# A nanobody against a PucR family regulator

The starting design was a 112-residue nanobody set against a helix and the following loop of a PucR family transcriptional regulator from Actinomycetes. Nothing here was measured: a model predicted the structures, and its rating of the interface decided each outcome.

Target sequence: MPERVPGAVLGTAPAVPWTRLAEGVRQARLAAEHGRTSGAPVASFADLAGRGLSALLDPETTGAFAEAALAPLVAADRTGPGDLVESLRVWLAAHGQWEPAAARLGVHRHTLRKRIRRAEDLLGRDLDSPGVRAELWLALHPPS

Starting nanobody: EVQLVESGGGLVQAGGSLRLSCVASGITIDDGRMAWYRQPPGNERDWVATIEDDDTTYADSVKGRFTVSRDNAKNTLYLQMNSLEPEDTATYYCWDFKHQIWGQGTLVTVSS

Here is the predicted structure of the unmutated complex.
Amino acid sequence: MPERVPGAVLGTAPAVPWTRLAEGVRQARLAAEHGRTSGAPVASFADLAGRGLSALLDPETTGAFAEAALAPLVAADRTGPGDLVESLRVWLAAHGQWEPAAARLGVHRHTLRKRIRRAEDLLGRDLDSPGVRAELWLALHPPS
Amino acid sequence: EVQLVESGGGLVQAGGSLRLSCVASGITIDDGRMAWYRQPPGNERDWVATIEDDDTTYADSVKGRFTVSRDNAKNTLYLQMNSLEPEDTATYYCWDFKHQIWGQGTLVTVSS
């Protein structure tokens, strides 16, 4: 990685070496902790980061979270039209934008809004919350 | 401090009626999306009814028997429960989607 020089720097902004070193030590510690808990050898934190945040999460705990978080939607989909989980996934992928998500699903905007409000009712969560959206995104995309 | 406080629960015979109240303090509930949930003994919390503006929606199990409404002057959400059945026995909670807060619940017991 390009190194920053301590103190004032004219022109381009080279990396600050000791800031990079401190980050490297923390990243190495996290990779070692992940390797011990997962039982898989991990050579560096760069390997973990390249696989995304979900690779840093404990799969058993994340799987249990996903099951609990989505259970009301999965249950409703079994007894109804079967469209709530997929509608939620597509809507989140479209950044909560009604028209692009509705177009992807092949439905009118009003139909999609009813489905997402139904999902809110079943989940007891506010889907306009960025934190809730992030949690549900992780639940819908569990690590393999 | 924002709080929701449910009241109006109690023991009632099957076929009877109860009206639950959820009084909000620290927030205004005008036009907000709010809901009632219930947790039967030993079971998970189930959705009952939602109100947003003048629109109301209900779980199939309570449709036609329960009515959700609100009184903006009293900052209070209501659940009118008619034709109660033993299966309606639960602790009832109100929920405010915007502020993401629950009340403490009020117990409804429906005897045969």
């Amino acid at each position: 990685m390009p190194e920053r020089v301590p103190g004032a720097v004219l022109g381009t902004a080279p990396a600050v070496p000791w800031t990079r070193l401190a980050e490297g030590v923390r990243q190495a510690r996290l990779a070692a902790e992940h390797g011990r808990t997962s039982g898989a050898p991990v050579a560096s934190f760069a390997d973990l980061a390249g696989r995304g945040l979900s690779a840093l999460l404990d799969p058993e705990t994340t799987g249990a979270f996903a099951e609990a978080a989505l259970a009301p939607l999965v249950a409703a989909d079994r007894t109804g039209p079967g469209d709530l989980v997929e509608s939620l996934r597509v809507w989140l992928a479209a950044h909560g934008q009604w028209e692009p998500a509705a177009a992807r699903l092949g439905v009118h905007r009003h139909t999609l809004r009813k489905r997402i409000r139904r999902a809110e009712d079943l989940l007891g969560r506010d889907l306009d919350s960025p934190g809730v959206r992030a949690e549900l995104w992780l639940a819908l995309h569990p690590p393999s | 401090e924002v709080q929701l406080v449910e009241s109006g629960g109690g023991l009632v015979q099957a076929g009877g009626s109860l009206r639950l109240s959820c009084v909000a303090s620290g927030i205004t509930i005008d036009d907000g999306r709010m809901a009632w949930y219930r947790q039967p003994p030993g079971n998970e919390r189930d959705w009952v009814a939602t109100i947003e503006d003048d629109d109301t929606t209900y779980a199939d199990s309570v449709k036609g028997r329960f009515t959700v409404s609100r009184d903006n002057a009293k900052n209070t959400l209501y659940l009118q429960m008619n034709s109660l059945e033993p299966e309606d026995t639960a602790t009832y909670y109100c929920w405010d989607f915007k502020h993401q807060i629950w009340g403490q619940g009020t117990l409804v017991t429906v005897s045969s």

Residues are numbered sequentially along each chain, not by an antibody scheme.

On the target's helix, Arg117 lay close to the acidic pair Glu120 and Asp121. The binder's Arg33, in CDR1, formed salt bridges with that pair, packed against Arg117 and hydrogen-bonded to its backbone. From CDR2, Glu52 paired with Arg117 and Thr50 hydrogen-bonded to Asp121. The framework also met Asp121, with Trp47 resting against it and Tyr37 bonding to its backbone.

CDR3 lay along the target's loop, with Trp95 on Gly124, Phe97 on Arg125 and the helix's Glu120, and Gln100 on Asp126. Each step changed the binder and was compared with the baseline, the best design up to that point.

## Where the helix meets the loop

The first step, F97L in CDR3, was inferior by the score. Phe97 had lain against the target's Glu120 and Arg125, and with leucine the model could not place the binder confidently. A flat ring probably covered those long side chains better than a smaller, branched group could.

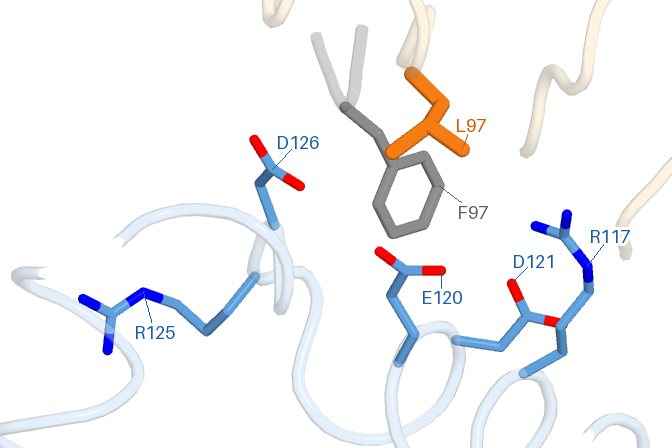
F97L near the target's Arg117, Glu120, Asp121, Arg125 and Asp126, with the old side chain gray, the new one orange and target residues blue. Each close-up shows one of several predicted models, with close polar atoms joined by dashes; some don't hold up in repeat predictions, and the text doesn't count them.

The next step combined T57Y in CDR2 with W95Y in CDR3, and the modelled interaction got weaker. Thr57 had only grazed the target's Asp121, while Trp95 had covered Gly124. No reliable pose emerged. Added bulk at 57 or a smaller ring at 95 could have been responsible, but the two were not separated.

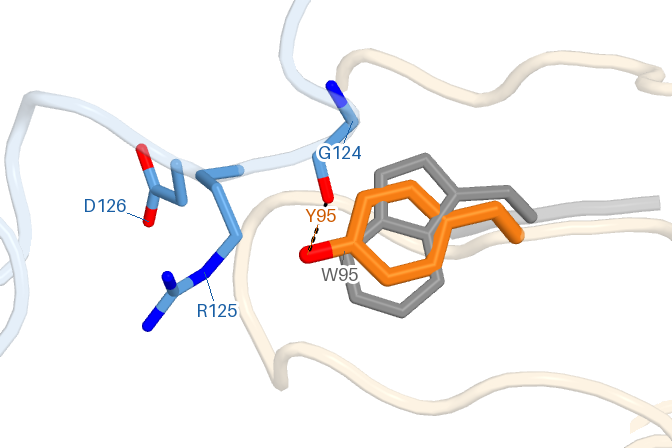
W95Y beside the target's Gly124, Arg125 and Asp126.

## The charged face of the helix

R33E made the nanobody less likely to bind, by the model. The CDR1 arginine had bridged to the target's Glu120 and Asp121, so glutamate presumably replaced attraction with repulsion. The binder's placement became uncertain.

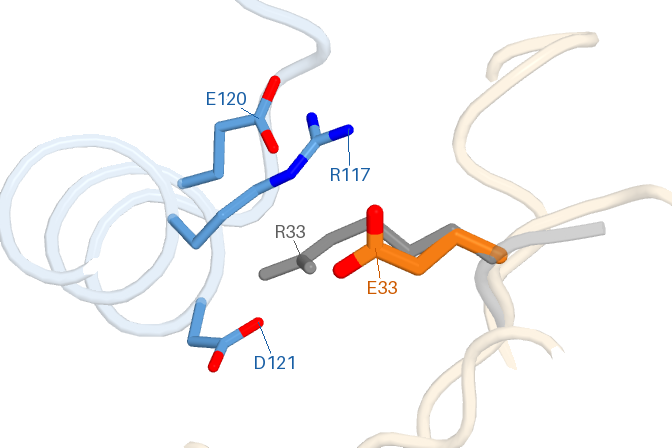
R33E overlaid on the earlier pose, with the target's Arg117, Glu120 and Asp121.

With E52W in CDR2, the modelled interaction weakened. Glu52 had formed a salt bridge with the target's Arg117, and the variant had no dependable pose. A rigid, uncharged ring may have been a poor match for such a charged surface.

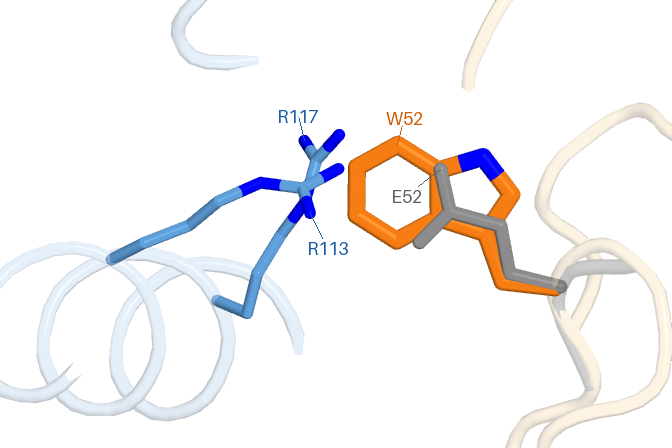
E52W overlaid on the earlier pose, near the target's Arg113 and Arg117.

R33G was inferior to the baseline by the score. Glycine removed the side chain that had reached the target's Arg117, Glu120 and Asp121, and the model was unsure of the complex. Since glycine brought no opposing charge, the arginine itself seemed to be contributing, though added backbone flexibility might also have mattered.

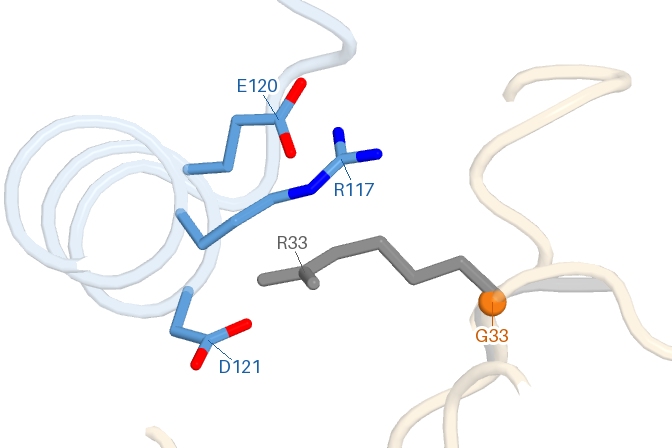
R33G overlaid on the earlier pose, facing the target's Arg117, Glu120 and Asp121.

## Around Glu120, Asp121 and Asp126

By the model, F97R was less likely to bind. Arginine might in principle have paired with the target's Glu120, but no convincing pose replaced the one in which Phe97 packed there and on Arg125. As with leucine, losing the ring was a plausible cause.

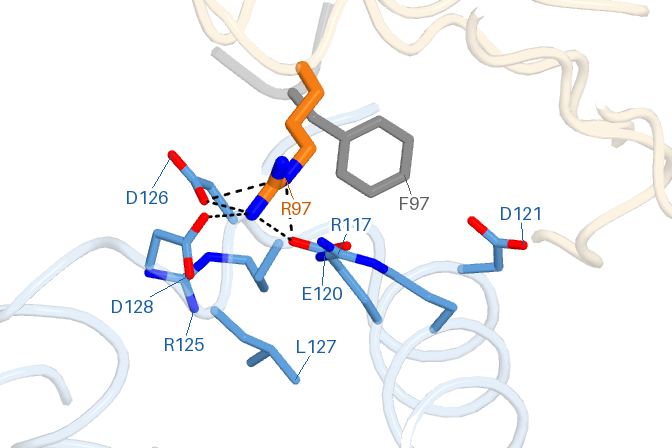
F97R among the target's Arg117, Glu120, Asp121, Arg125, Asp126, Leu127 and Asp128.

T50R, in CDR2, weakened the modelled interaction. Thr50 had sat against the target's Asp121 and hydrogen-bonded to it, whereas the arginine variant could not be positioned with confidence. The charges were complementary, but the space probably suited a short side chain.

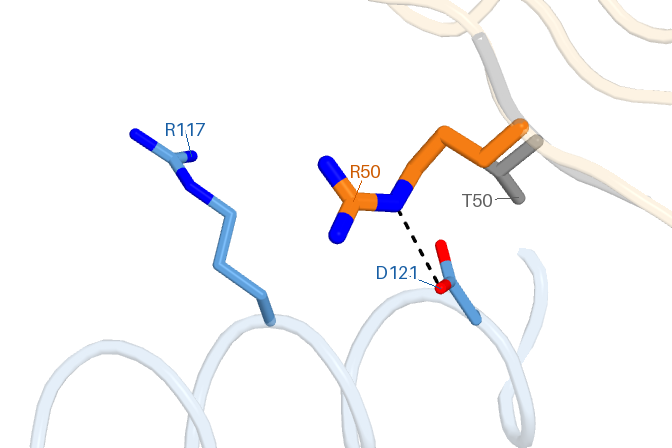
T50R near the target's Arg117 and Asp121.

The CDR3 substitution K98N proved inferior by the score. Lys98 had only brushed the target's Asp126, yet the pose became doubtful without it. So light a contact explained little, although a positive charge near the acidic loop may have helped.

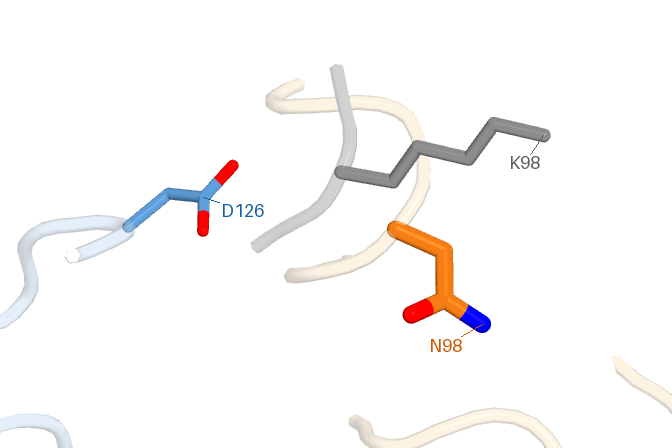
K98N beside the target's Asp126.

Q100P, also in CDR3, strengthened the modelled interaction and became the baseline. Gln100 had packed against the target's Asp126, while proline made no lasting contact with the target. The contacts did not account for the gain. Proline restricts the backbone and may have steadied a useful shape of CDR3.

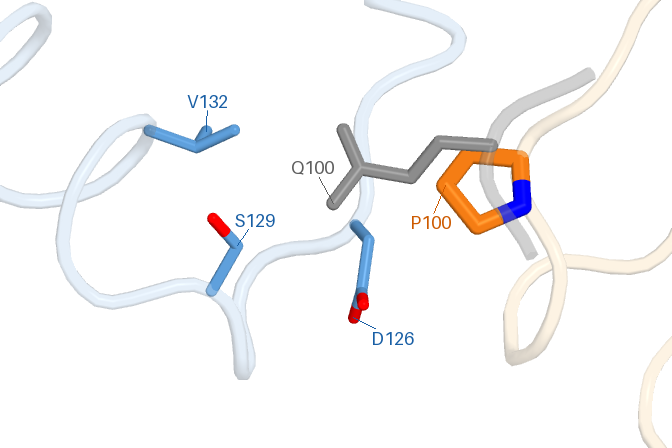
Q100P with the target's Asp126, Ser129 and Val132.

## CDR2 and CDR3 side chains

Added to the Pro100 baseline, E52D and H99N together were inferior by the score. In that baseline Glu52 reached both Arg113 and Arg117 of the target, but the shorter aspartate kept only the bridge to Arg117. Position 99, in CDR3, had no consistent target contact either way. Reduced reach was a reasonable explanation, though H99N could have contributed.

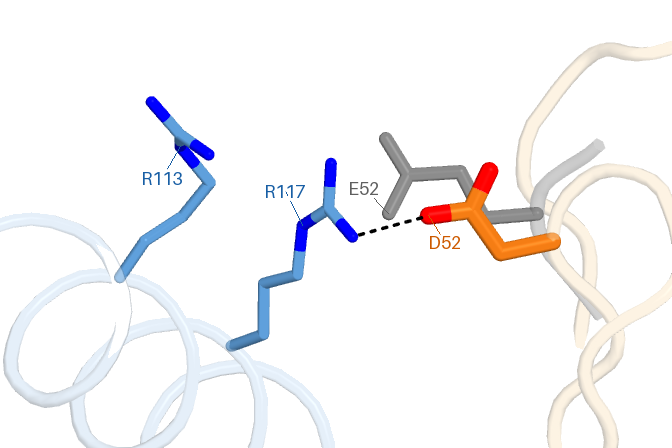
E52D facing the target's Arg113 and Arg117.

F97A left the design far less likely to bind, by the model. Phe97 had still been packing on the target's Glu120, and a methyl group could cover little of that surface. No trustworthy pose remained, again suggesting that the ring mattered.

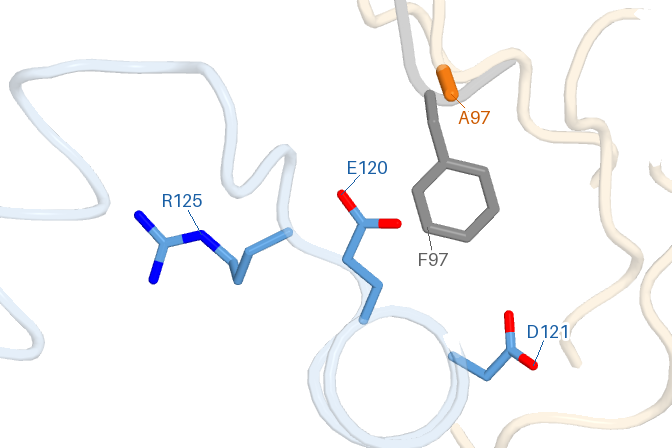
F97A overlaid on the earlier pose, with the target's Glu120, Asp121 and Arg125.

The modelled interaction got much weaker with T50Y. Threonine's packing and hydrogen bond with the target's Asp121 gave way to an uncertain placement. Tyrosine also has a hydroxyl, but carries it at the far end of a ring that probably did not fit.

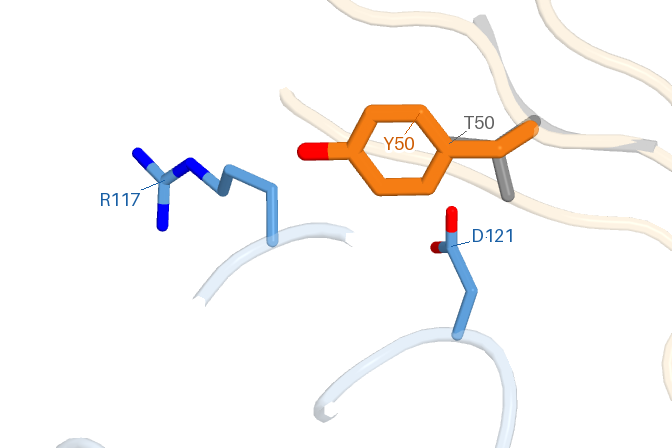
T50Y overlaid on the earlier pose, near the target's Arg117 and Asp121.

## CDR1 and CDR2 positions

D30S in CDR1 and Y58S in CDR2 were jointly superior by the score, and both joined Pro100 in the baseline. Neither position held a steady contact with the target before or after, though the binder's Lys98 now packed against the target's Asp126. The benefit was presumably indirect and could not be assigned to either substitution.

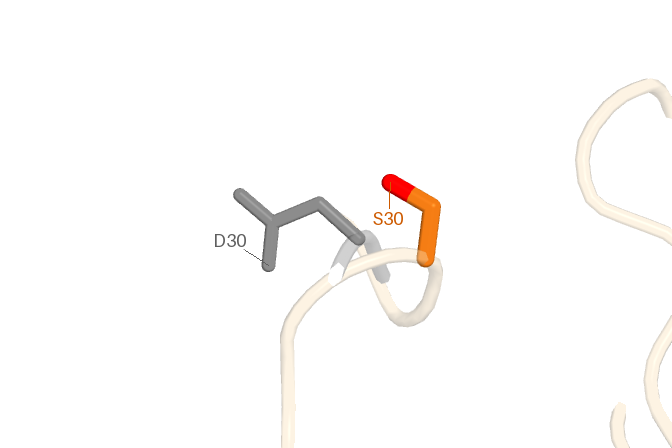
D30S, with no target residue near enough to be drawn.

T50N was far inferior by the score. The model lost confidence in the pose that had held Thr50 against the target's Asp121. Asparagine is fairly small and can donate hydrogen bonds, so size alone seemed an incomplete explanation. Taken with the arginine and tyrosine results, this suggested that threonine's branched shape and hydroxyl position both counted.

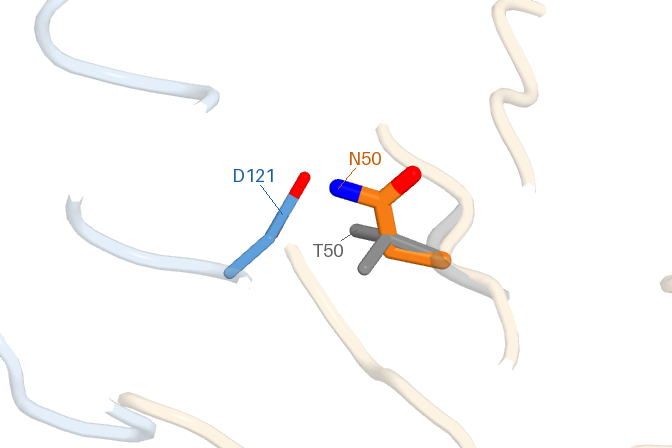
T50N overlaid on the earlier pose, beside the target's Asp121.

With E52R, the nanobody was much more likely to bind, by the model, and the substitution entered the baseline. Glu52 had paired with the target's Arg117. Arg52 instead formed salt bridges with Glu120 and Asp121, and despite the like charge it packed against Arg117 and hydrogen-bonded to its backbone.

That role had belonged to the binder's Arg33, which now left Arg117 and gained salt bridges to the target's Asp126 and Asp128. The binder's Trp47 also gained packing on the target's Arg118. The likely advantage was that the two arginines could serve both the helix and the acidic loop, an arrangement that glutamate, aspartate or tryptophan at 52 could not offer.

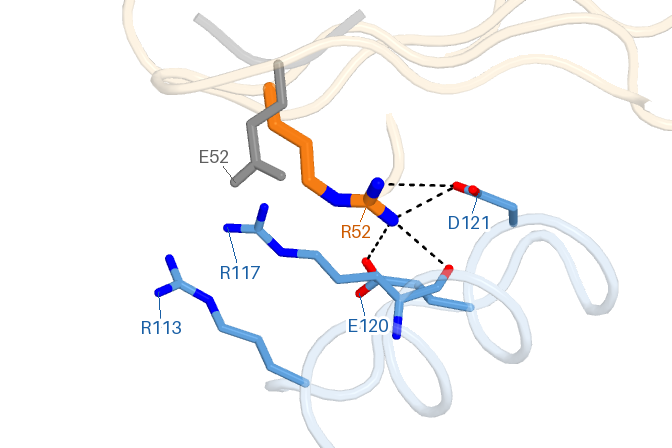
E52R with the target's Arg113, Arg117, Glu120 and Asp121.

Combining R52N with K98E made the modelled interaction far weaker, and the pose was no longer reliable. Asparagine lacked the charge and reach that Arg52 had brought to the target's Glu120 and Asp121. Glutamate at 98 put a negative charge where lysine had lightly touched the target's Asp126. Either change could have done harm.

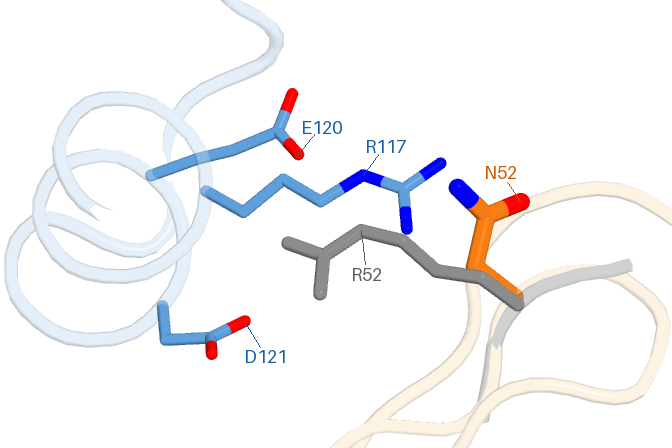
R52N overlaid on the earlier pose, facing the target's Arg117, Glu120 and Asp121.

## The resulting interface

The best design carried D30S, E52R, Y58S and Q100P. It was far superior to the start by the score, and its interface was predicted with confidence.

Final nanobody: EVQLVESGGGLVQAGGSLRLSCVASGITISDGRMAWYRQPPGNERDWVATIRDDDTTSADSVKGRFTVSRDNAKNTLYLQMNSLEPEDTATYYCWDFKHPIWGQGTLVTVSS

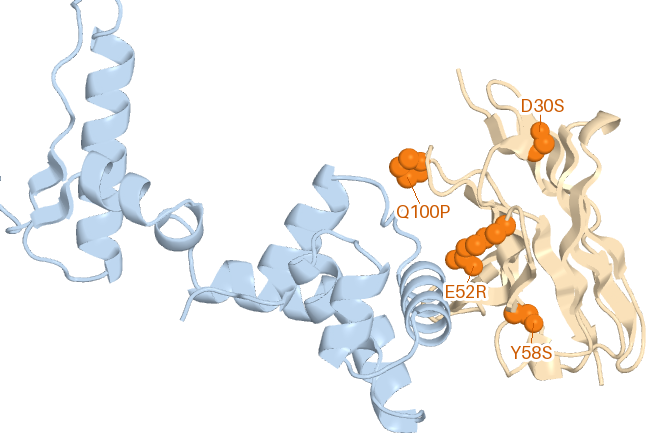
The whole final complex, with the target pale blue, the binder pale orange and the side chains that differ from the start as orange spheres.

The predictions favored long, positive side chains facing the target's acidic residues: the binder's Arg52 at Glu120 and Asp121, and its Arg33 at Glu120, Asp126 and Asp128. The target's Arg113 and Arg117 found acidic partners in the binder's Asp54 and Asp55, although those positions were never varied.

Short hydroxyl side chains suited the target's Asp121, which received hydrogen bonds from Thr50 and Thr57, while the binder's Tyr37 bonded to its backbone and Trp47 packed against it. Where helix met loop, the model favored the ring of Phe97, lying across the target's Glu120, Gly124, Arg125 and Asp126, with the binder's Trp95 bonded to the backbone of Gly124. Proline at 100 and the serine pair at 30 and 58 helped without steady target contacts.

The changes to avoid, by these predictions, were removing the positive charge at 33 or 52, exchanging Thr50 for a larger side chain, giving up the ring at 97, and replacing Lys98 with asparagine.